The target was a bacterial DUF433 domain-containing protein.

Target sequence, possibly a single domain of the protein: MEQTRTNQADADSNVATKYAYITRQSGVRGGNPIVVGTRIGVHDVIGLLQNGETVDTIVIQSFPGLTRAQVYECLAYYEDNRGEIDLLVARQMSSGETS

Starting minibinder sequence: PLSPVQRFALILLLEPDPEEAFESGRDLYREVRAAGDAAAARKMEAVFRDIMGEDLARRMVREVEAEEQ

Computed backbone of the complex, before any changes:
């Protein structure tokens, strides 16, 4: 049986086995994957990178609350979940342009 | 310098307290409506809906519209 880690150590190796900084939260961004502690979606970060921004411009200018580690984890999530994120990016670009 | 729509989006994306996010966004949206910038106001409504959900977006619009009467 999976045991609940007692708080420590590599506690994250069990709970956050895939991602330490990516979560879903009911009522936030429709339940889509976000960076913990913000409402910034993984798809927001991926969309910026696809539009030519770099990790540096994202953490310095576009989303000054993010760390480089968080941005890199968004990329890791994207590699594992390309279909999900591609759809969200496409929907966001459509919505922003039709009005 | 950030556009009003860009500032609006950052407030909503970065403020962890949902009541603070709502109030700050609503205040900026009110400013943009009072200035008569309908294009920016429409974009703000879409951005709010995407980030905070349909119900809160409708509430924001209703509150500001009621004040304008």
């Amino acid at each position: 049986m999976e045991q609940t880690r007692t708080n420590q150590a590599d506690a994250d190796s069990n709970v956050a086995t895939k991602y330490a900084y990516i979560t879903r939260q009911s009522g936030v961004r429709g339940g889509n994957p976000i960076v913990v502690g913000t409402r910034i979606g993984v798809h927001d970060v991926i969309g910026l990178l696809q539009n030519g921004e770099t990790v540096d411009t994202i953490v310095i200018q576009s989303f000054p609350g993010l760390t480089r580690a968080q941005v890199y984890e968004c990329l890791a999530y994207y590699e594992d979940n390309r279909g999900e994120i591609d759809l969200l990016v496409a929907r966001q670009m459509s919505s922003g342009e039709t009005s | 310098p950030l556009s009003p729509v860009q500032r609006f989006a950052l407030i909503l994306l970065l403020e962890p307290d949902p009541e603070e996010a709502f109030e700050s966004g609503r205040d900026l949206y009110r400013e943009v409506r009072a200035a008569g910038d309908a294009a920016a106001a429409r974009k703000m409504e879409a951005v709010f809906r995407d980030i905070m959900g349909e119900d809160l977006a409708r509430r924001m619009v209703r509150e500001v519209e009621a004040e304008e009467q």

All structures and effects on binding described here came from structure prediction, and none was measured in the laboratory.

The Glu15Asp mutation was predicted to weaken binding greatly relative to the starting design, which served as the initial baseline. Glu15, in a binder loop, had formed a hydrogen bond from its backbone to target Arg39, whereas the mutant could not be placed reliably on the target. Aspartate retains both the backbone atoms and the negative charge, so that bond alone did not explain the result. The shorter side chain may have altered the conformation of the loop.

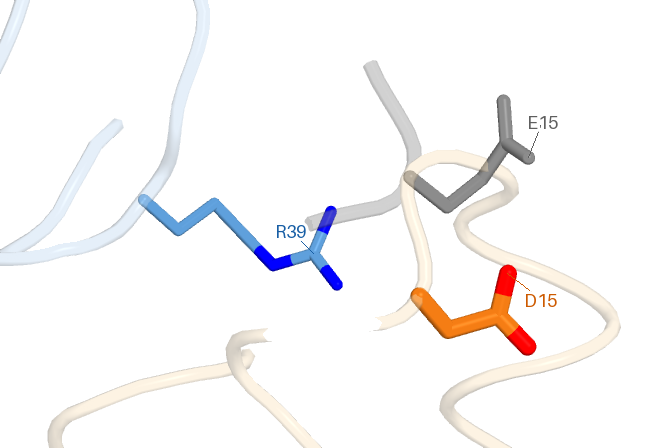
Binder mutation Glu15Asp beside target Arg39, with the old side chain in gray, the new one in orange and the target in blue. Each close-up shows one of several predicted models, with close polar atoms joined by dashes; a bond that most other predictions lack is treated as absent in the text.

Pro18Phe, in helix 2 of the binder, was strongly disfavored by the calculation. Pro18 had only grazed target Arg39, yet the mutant had no well-defined binding mode. With so little direct contact at stake, the cost may have come from losing the backbone restraint of proline or from accommodating a bulky ring at the edge of the interface.

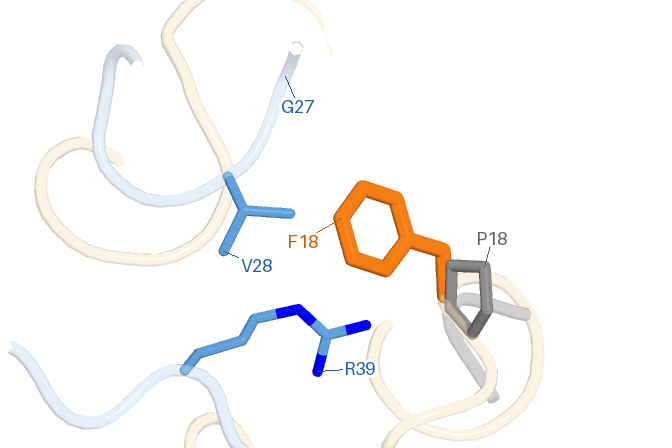
Pro18Phe superimposed on the baseline pose, with target Gly27, Val28 and Arg39.

Predicted affinity fell sharply with Leu13Gln in helix 1. Binder Leu13 had packed against target Arg39, Ile40 and Phe63 and shared a backbone-to-backbone hydrogen bond with Arg39. No dependable complex was obtained with glutamine. Its flexible, polar amide was probably a poor match for the nonpolar surface offered by Ile40 and Phe63.

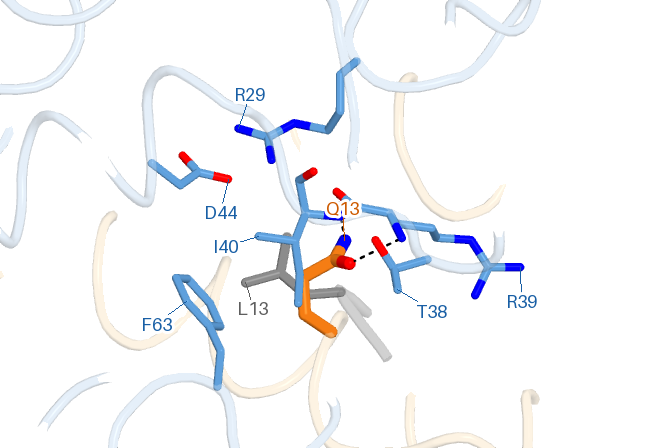
Leu13Gln among target Arg29, Thr38, Arg39, Ile40, Asp44 and Phe63.

Asp50Tyr, in helix 3, was predicted to be highly damaging. Binder Asp50 had engaged target Arg29 through a salt bridge and a hydrogen bond from its own backbone, and the position of the mutant on the target was uncertain. Tyrosine is neutral and much larger than aspartate, so loss of the charge pair was a plausible cause, perhaps compounded by crowding.

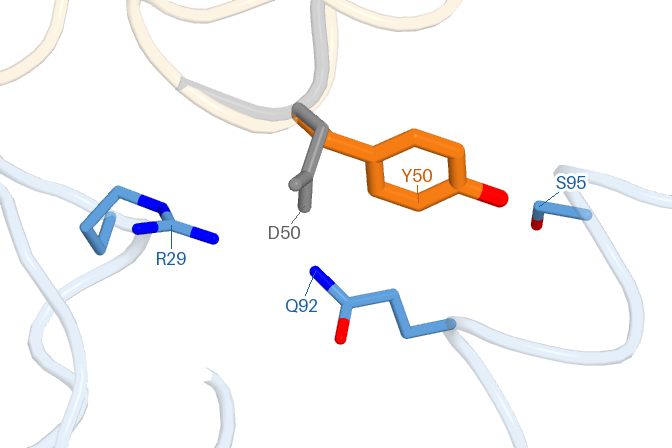
Asp50Tyr overlaid on the baseline pose, near target Arg29, Gln92 and Ser95.

The Glu15Tyr mutant was predicted to bind far more weakly than the baseline. The original loop had hydrogen-bonded to target Arg39 through the Glu15 backbone, but no credible interface emerged with tyrosine. Since both a shorter acid and a neutral aromatic residue had fared badly, the length and charge of glutamate may have mattered together beside this arginine.

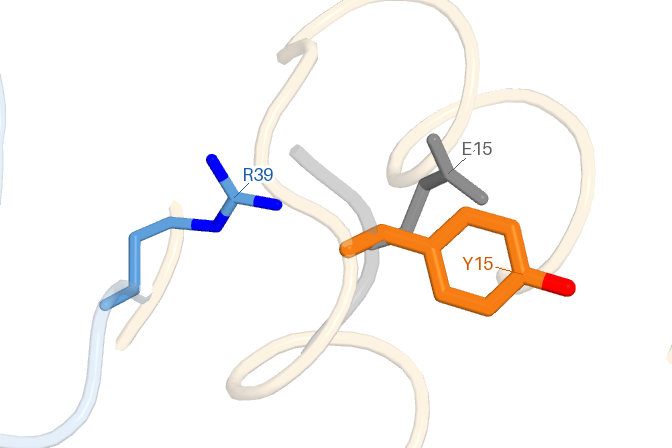
Glu15Tyr in the binder, shown with target Arg39.

Met52Gln, in helix 3, was predicted to impair binding severely. Binder Met52 had rested against target Arg39, and the calculation did not settle on a docked arrangement for the mutant. Glutamine is similar to methionine in length but much more polar, suggesting that this position benefited from a nonpolar surface against the arginine side chain.

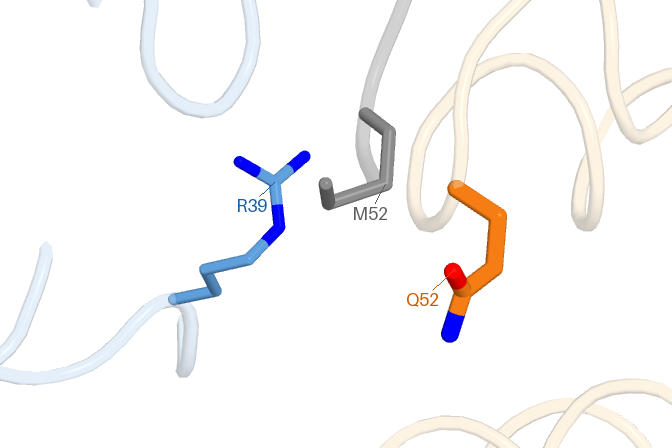
Met52Gln in the binder, next to target Arg39.

The double mutant Leu13Met/Met52Trp was heavily disfavored by the calculation. In the baseline, both binder residues had contacted target Arg39, with Leu13 also reaching Ile40 and Phe63; the mutant complex was too uncertain for contacts to be assigned. Both replacements were hydrophobic, so nonpolar character alone appeared insufficient, although the contribution of each mutation could not be separated.

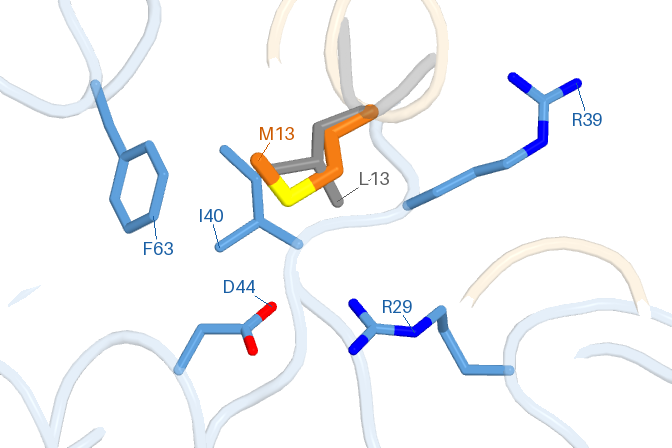
Leu13Met from the double mutant, laid onto the baseline pose with target Arg29, Arg39, Ile40, Asp44 and Phe63.

Ala40Val was predicted to weaken binding, though less drastically than the preceding mutations. Binder Ala40 lay in helix 3 and had no persistent contact with the target, and the valine mutant was not docked with confidence. The contacts did not account for this. An indirect effect was possible, because β-branched valine is less suited to a helix than alanine.

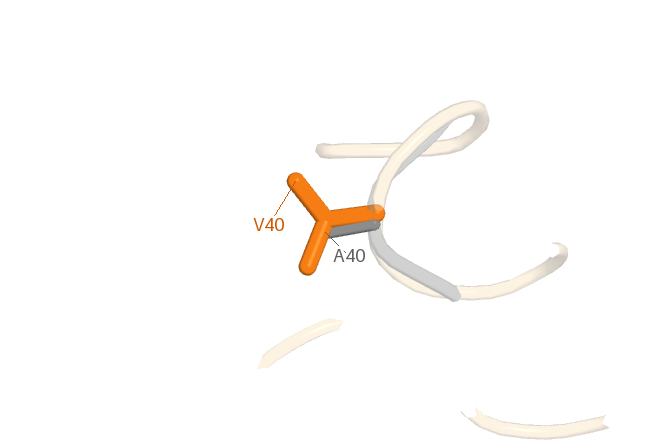
Ala40Val superimposed on the baseline pose, with no target residue near enough to be drawn.

With Ile51Trp, also in helix 3, predicted affinity fell steeply. Binder Ile51 had packed against target Arg29 and Arg39, whereas the mutant lacked a reliable bound orientation. Tryptophan can stack favorably on arginine, but here the indole may have been too large for the space that isoleucine had occupied.

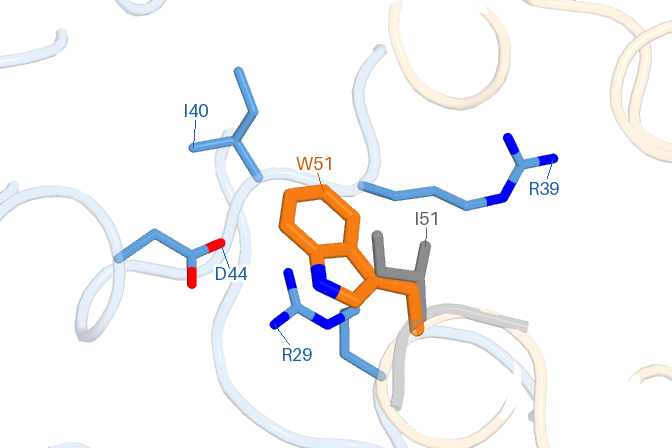
Ile51Trp overlaid on the baseline pose, with target Arg29, Arg39, Ile40 and Asp44.

Asp50Trp/Ile51Tyr was predicted to be very damaging. These adjacent binder residues had supplied the salt bridge to target Arg29 and packing against Arg29 and Arg39, and no trustworthy interface was modelled after their replacement. Neither mutation was isolated, but the result agreed with the earlier single mutants, in which an aromatic residue at either position had been disfavored.

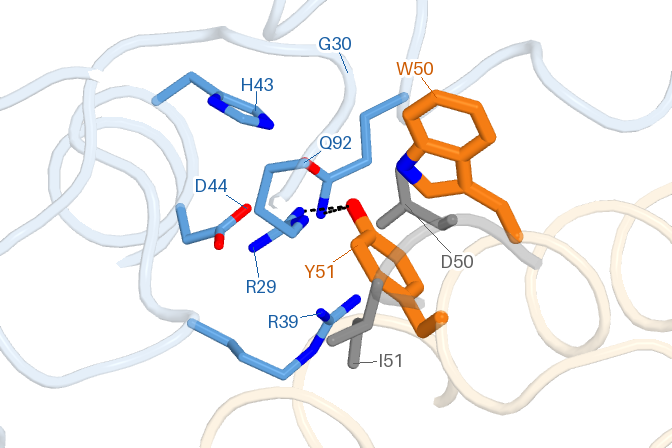
Asp50Trp/Ile51Tyr with target Arg29, Gly30, Arg39, His43, Asp44 and Gln92.

The calculation strongly disfavored Pro16Gly. Pro16, in the binder loop, had made only marginal contact with target Gly37 and Arg39, and the placement of the mutant was unresolved. Exchanging the most constrained residue for the most flexible one may have loosened the loop that presented the neighboring Glu15 backbone to Arg39.

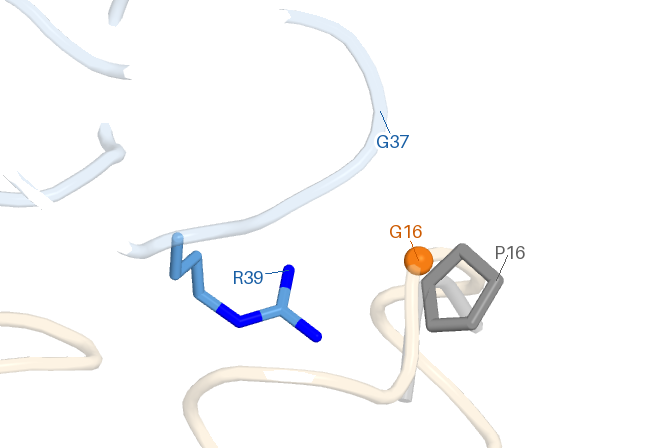
Pro16Gly in the binder, beside target Gly37 and Arg39.

Predicted affinity rose sharply with Leu13Tyr. Tyrosine preserved the backbone-to-backbone hydrogen bond with target Arg39 and the packing against Arg39, Ile40 and Phe63, and it extended to target Asp44. Elsewhere, binder Leu10 gained contact with target Pro64 and binder Leu14 with target Thr38, while binder Asp50 came close to the like-charged Asp44. The aromatic ring probably filled the site more completely than leucine, retaining the broad nonpolar face that glutamine lacked while offering a polar tip compatible with an acidic neighbor. Any repulsion between the aspartates was apparently outweighed. This mutant became the baseline.

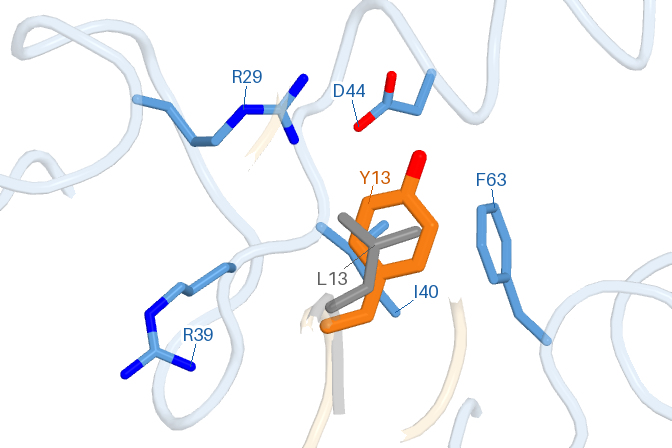
Leu13Tyr among target Arg29, Arg39, Ile40, Asp44 and Phe63.

Leu10Ser/Ala38Glu, made on the Tyr13 baseline, was predicted to improve binding. Leu10, in binder helix 1, had lain against target Phe63 and Pro64, whereas serine made no lasting contact. Binder position 38, in helix 3, had no steady contact before or after. The contacts therefore did not explain the gain, and neither mutation could be credited alone, although the packing by Leu10 was evidently dispensable in this setting. Both mutations were carried forward with Tyr13 as the new baseline.

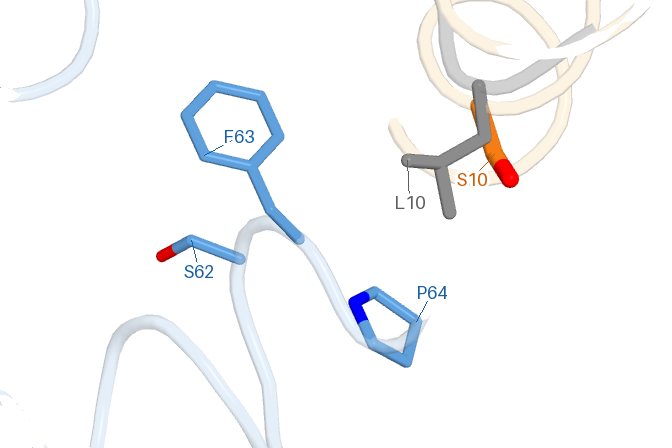
Leu10Ser from the double mutant, with target Ser62, Phe63 and Pro64.

Pro16Leu was predicted to impair binding relative to this baseline. The binder proline had merely brushed target Arg39, while leucine packed against target Gly37 and Thr38 and formed a hydrogen bond from its backbone to Arg39. Additional contacts thus did not yield a better design. Taken with Pro16Gly, this suggested that the restraint proline imposed on the loop was worth more than the extra packing.

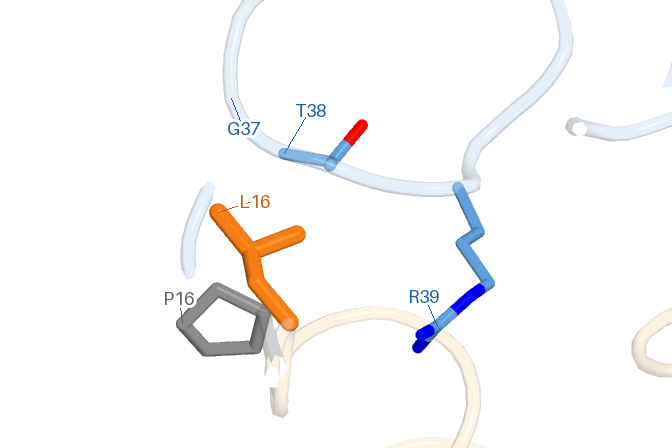
Pro16Leu alongside target Gly37, Thr38 and Arg39.

A large fall in predicted affinity accompanied Leu14Pro/Ala21Leu. Binder Leu14, in helix 1, had packed against target Thr38, and Ala21, in helix 2, had lightly touched target Arg39. The mutant gave no convincing complex. Proline lacks an amide hydrogen and may have distorted the end of helix 1, where the backbone engaged Arg39, but crowding by the larger residue at position 21 could not be excluded.

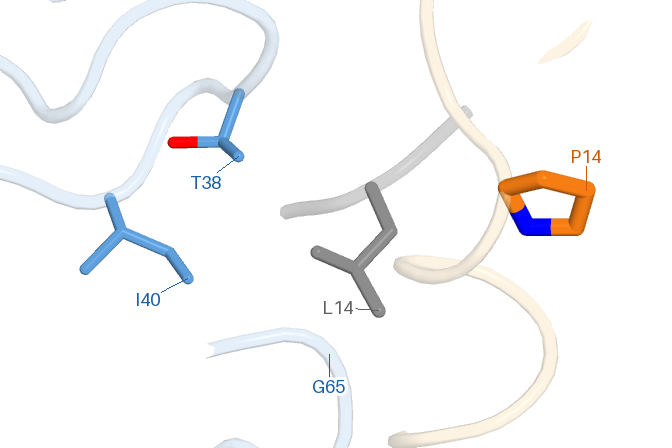
Leu14Pro from the double mutant, superimposed on the baseline pose with target Thr38, Ile40 and Gly65.

Leu14Arg was predicted to weaken binding substantially. In place of the packing of binder Leu14 against target Thr38, arginine formed a hydrogen bond to the backbone of target Pro64. That bond presumably did not compensate for the lost nonpolar contact, and an added positive charge may also have been unfavorable at a site built around target arginines.

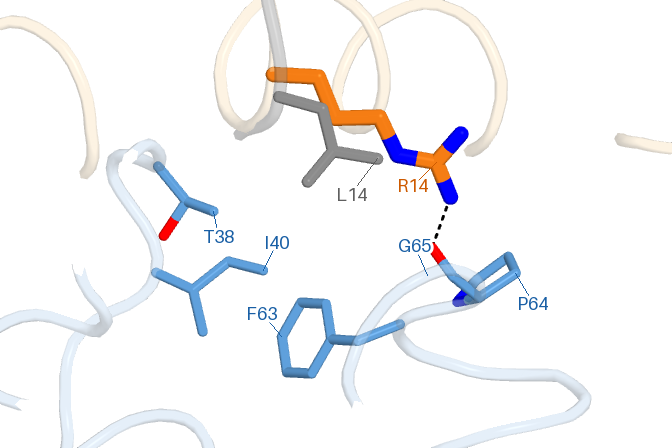
Leu14Arg with target Thr38, Ile40, Phe63, Pro64 and Gly65.

The reversion Tyr13Leu, with Ser10 and Glu38 retained, was strongly disfavored by the calculation. Leucine kept the backbone hydrogen bond with target Arg39 and the packing against Arg39, Ile40 and Phe63, but no longer reached Asp44. Binder Leu14 also shifted its contact from target Thr38 to Ile40. The predicted advantage of tyrosine therefore held in a second sequence background, and plausibly reflected both its longer reach and its influence on how the neighboring leucine was seated.

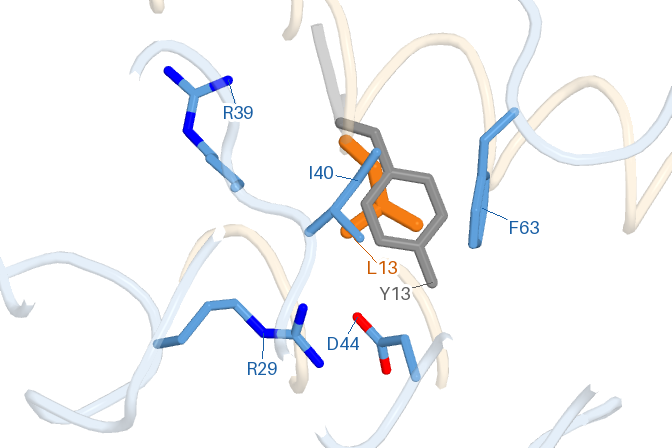
Tyr13Leu among target Arg29, Arg39, Ile40, Asp44 and Phe63.

Leu2Asn/Ile51Ala was predicted to be severely damaging. Leu2, in the N-terminal loop of the binder, had made only glancing contact with target Gln61, whereas Ile51 had packed against target Arg29 and Arg39. How the mutant would sit on the target remained unclear. Truncation to alanine seemed the likelier cause, as it would leave a gap beside the arginines, but the two mutations were not tested separately.

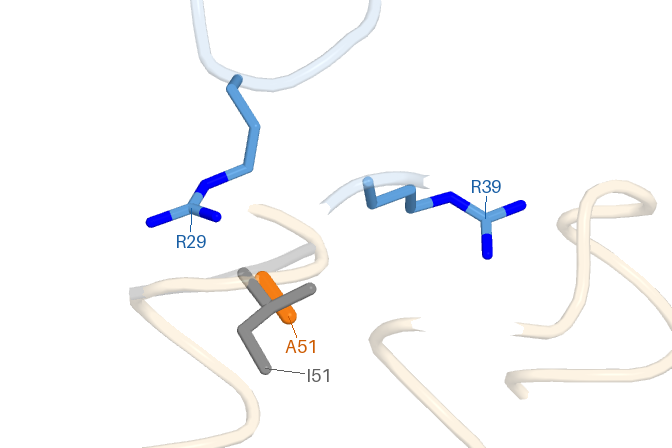
Ile51Ala from the double mutant, overlaid on the baseline pose with target Arg29 and Arg39.

Leu12Ile/Arg49His was predicted to impair binding greatly. Binder position 12, in helix 1, kept its backbone hydrogen bond to target Arg39, and position 49, in helix 3, had no stable target contact with either side chain. The differences arose elsewhere: binder Asp50 lost its hydrogen bonds to target Arg29 and Gln92 and its proximity to Asp44, while binder Leu14 gained contact with target Ile40. One or both mutations may have shifted the helices relative to the target, loosening the attachment at Asp50.

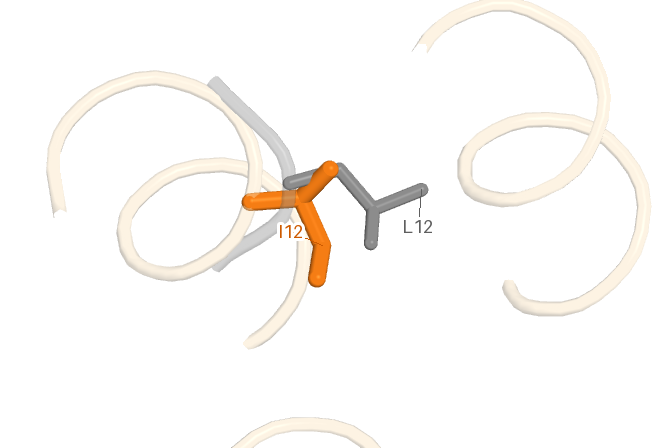
Leu12Ile from the double mutant, with no target residue close enough to be shown.

The best design overall was Leu10Ser/Leu13Tyr/Ala38Glu, which had a confidently modelled interface and was strongly favored over the starting design by the calculation.

Its sequence was: PLSPVQRFASILYLEPDPEEAFESGRDLYREVRAAGDEAAARKMEAVFRDIMGEDLARRMVREVEAEEQ

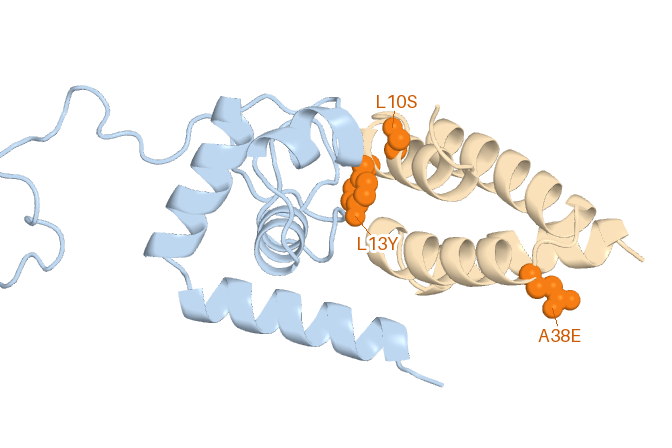
The whole final complex, with the target in pale blue, the binder in pale orange and the side chains changed by Leu10Ser/Leu13Tyr/Ala38Glu as orange spheres.

Taken together, the predictions favored a binder that surrounded target Arg39, with hydrogen bonds from the backbone of binder residues 12, 13 and 15 and packing from residues 13, 51 and 52. At position 13, tyrosine was much preferred to leucine, and leucine to glutamine, consistent with a site that rewarded a ring covering target Ile40 and Phe63 and reaching Asp44. Nearby, the preferred binder residues were a nonpolar leucine at 14 against target Thr38, glutamate at 15, and prolines at 16 and 18, which probably held the backbone in shape. In helix 3, the calculation favored a small acidic residue, Asp50, to pair with target Arg29 and hydrogen-bond to Gln92, a medium-sized aliphatic residue, Ile51, against both arginines, and a flexible nonpolar residue, Met52, against Arg39. A hydrophobic contact from binder position 10 was not required.

The predictions argued against aromatic residues at binder positions 15, 18, 50 and 51, glutamine at 13 or 52, arginine at 14, aspartate at 15, and glycine or leucine at 16. They also gave reason for caution with seemingly mild changes, since Ala40Val and Leu12Ile/Arg49His were both disfavored even though the replaced side chains had not packed against the target.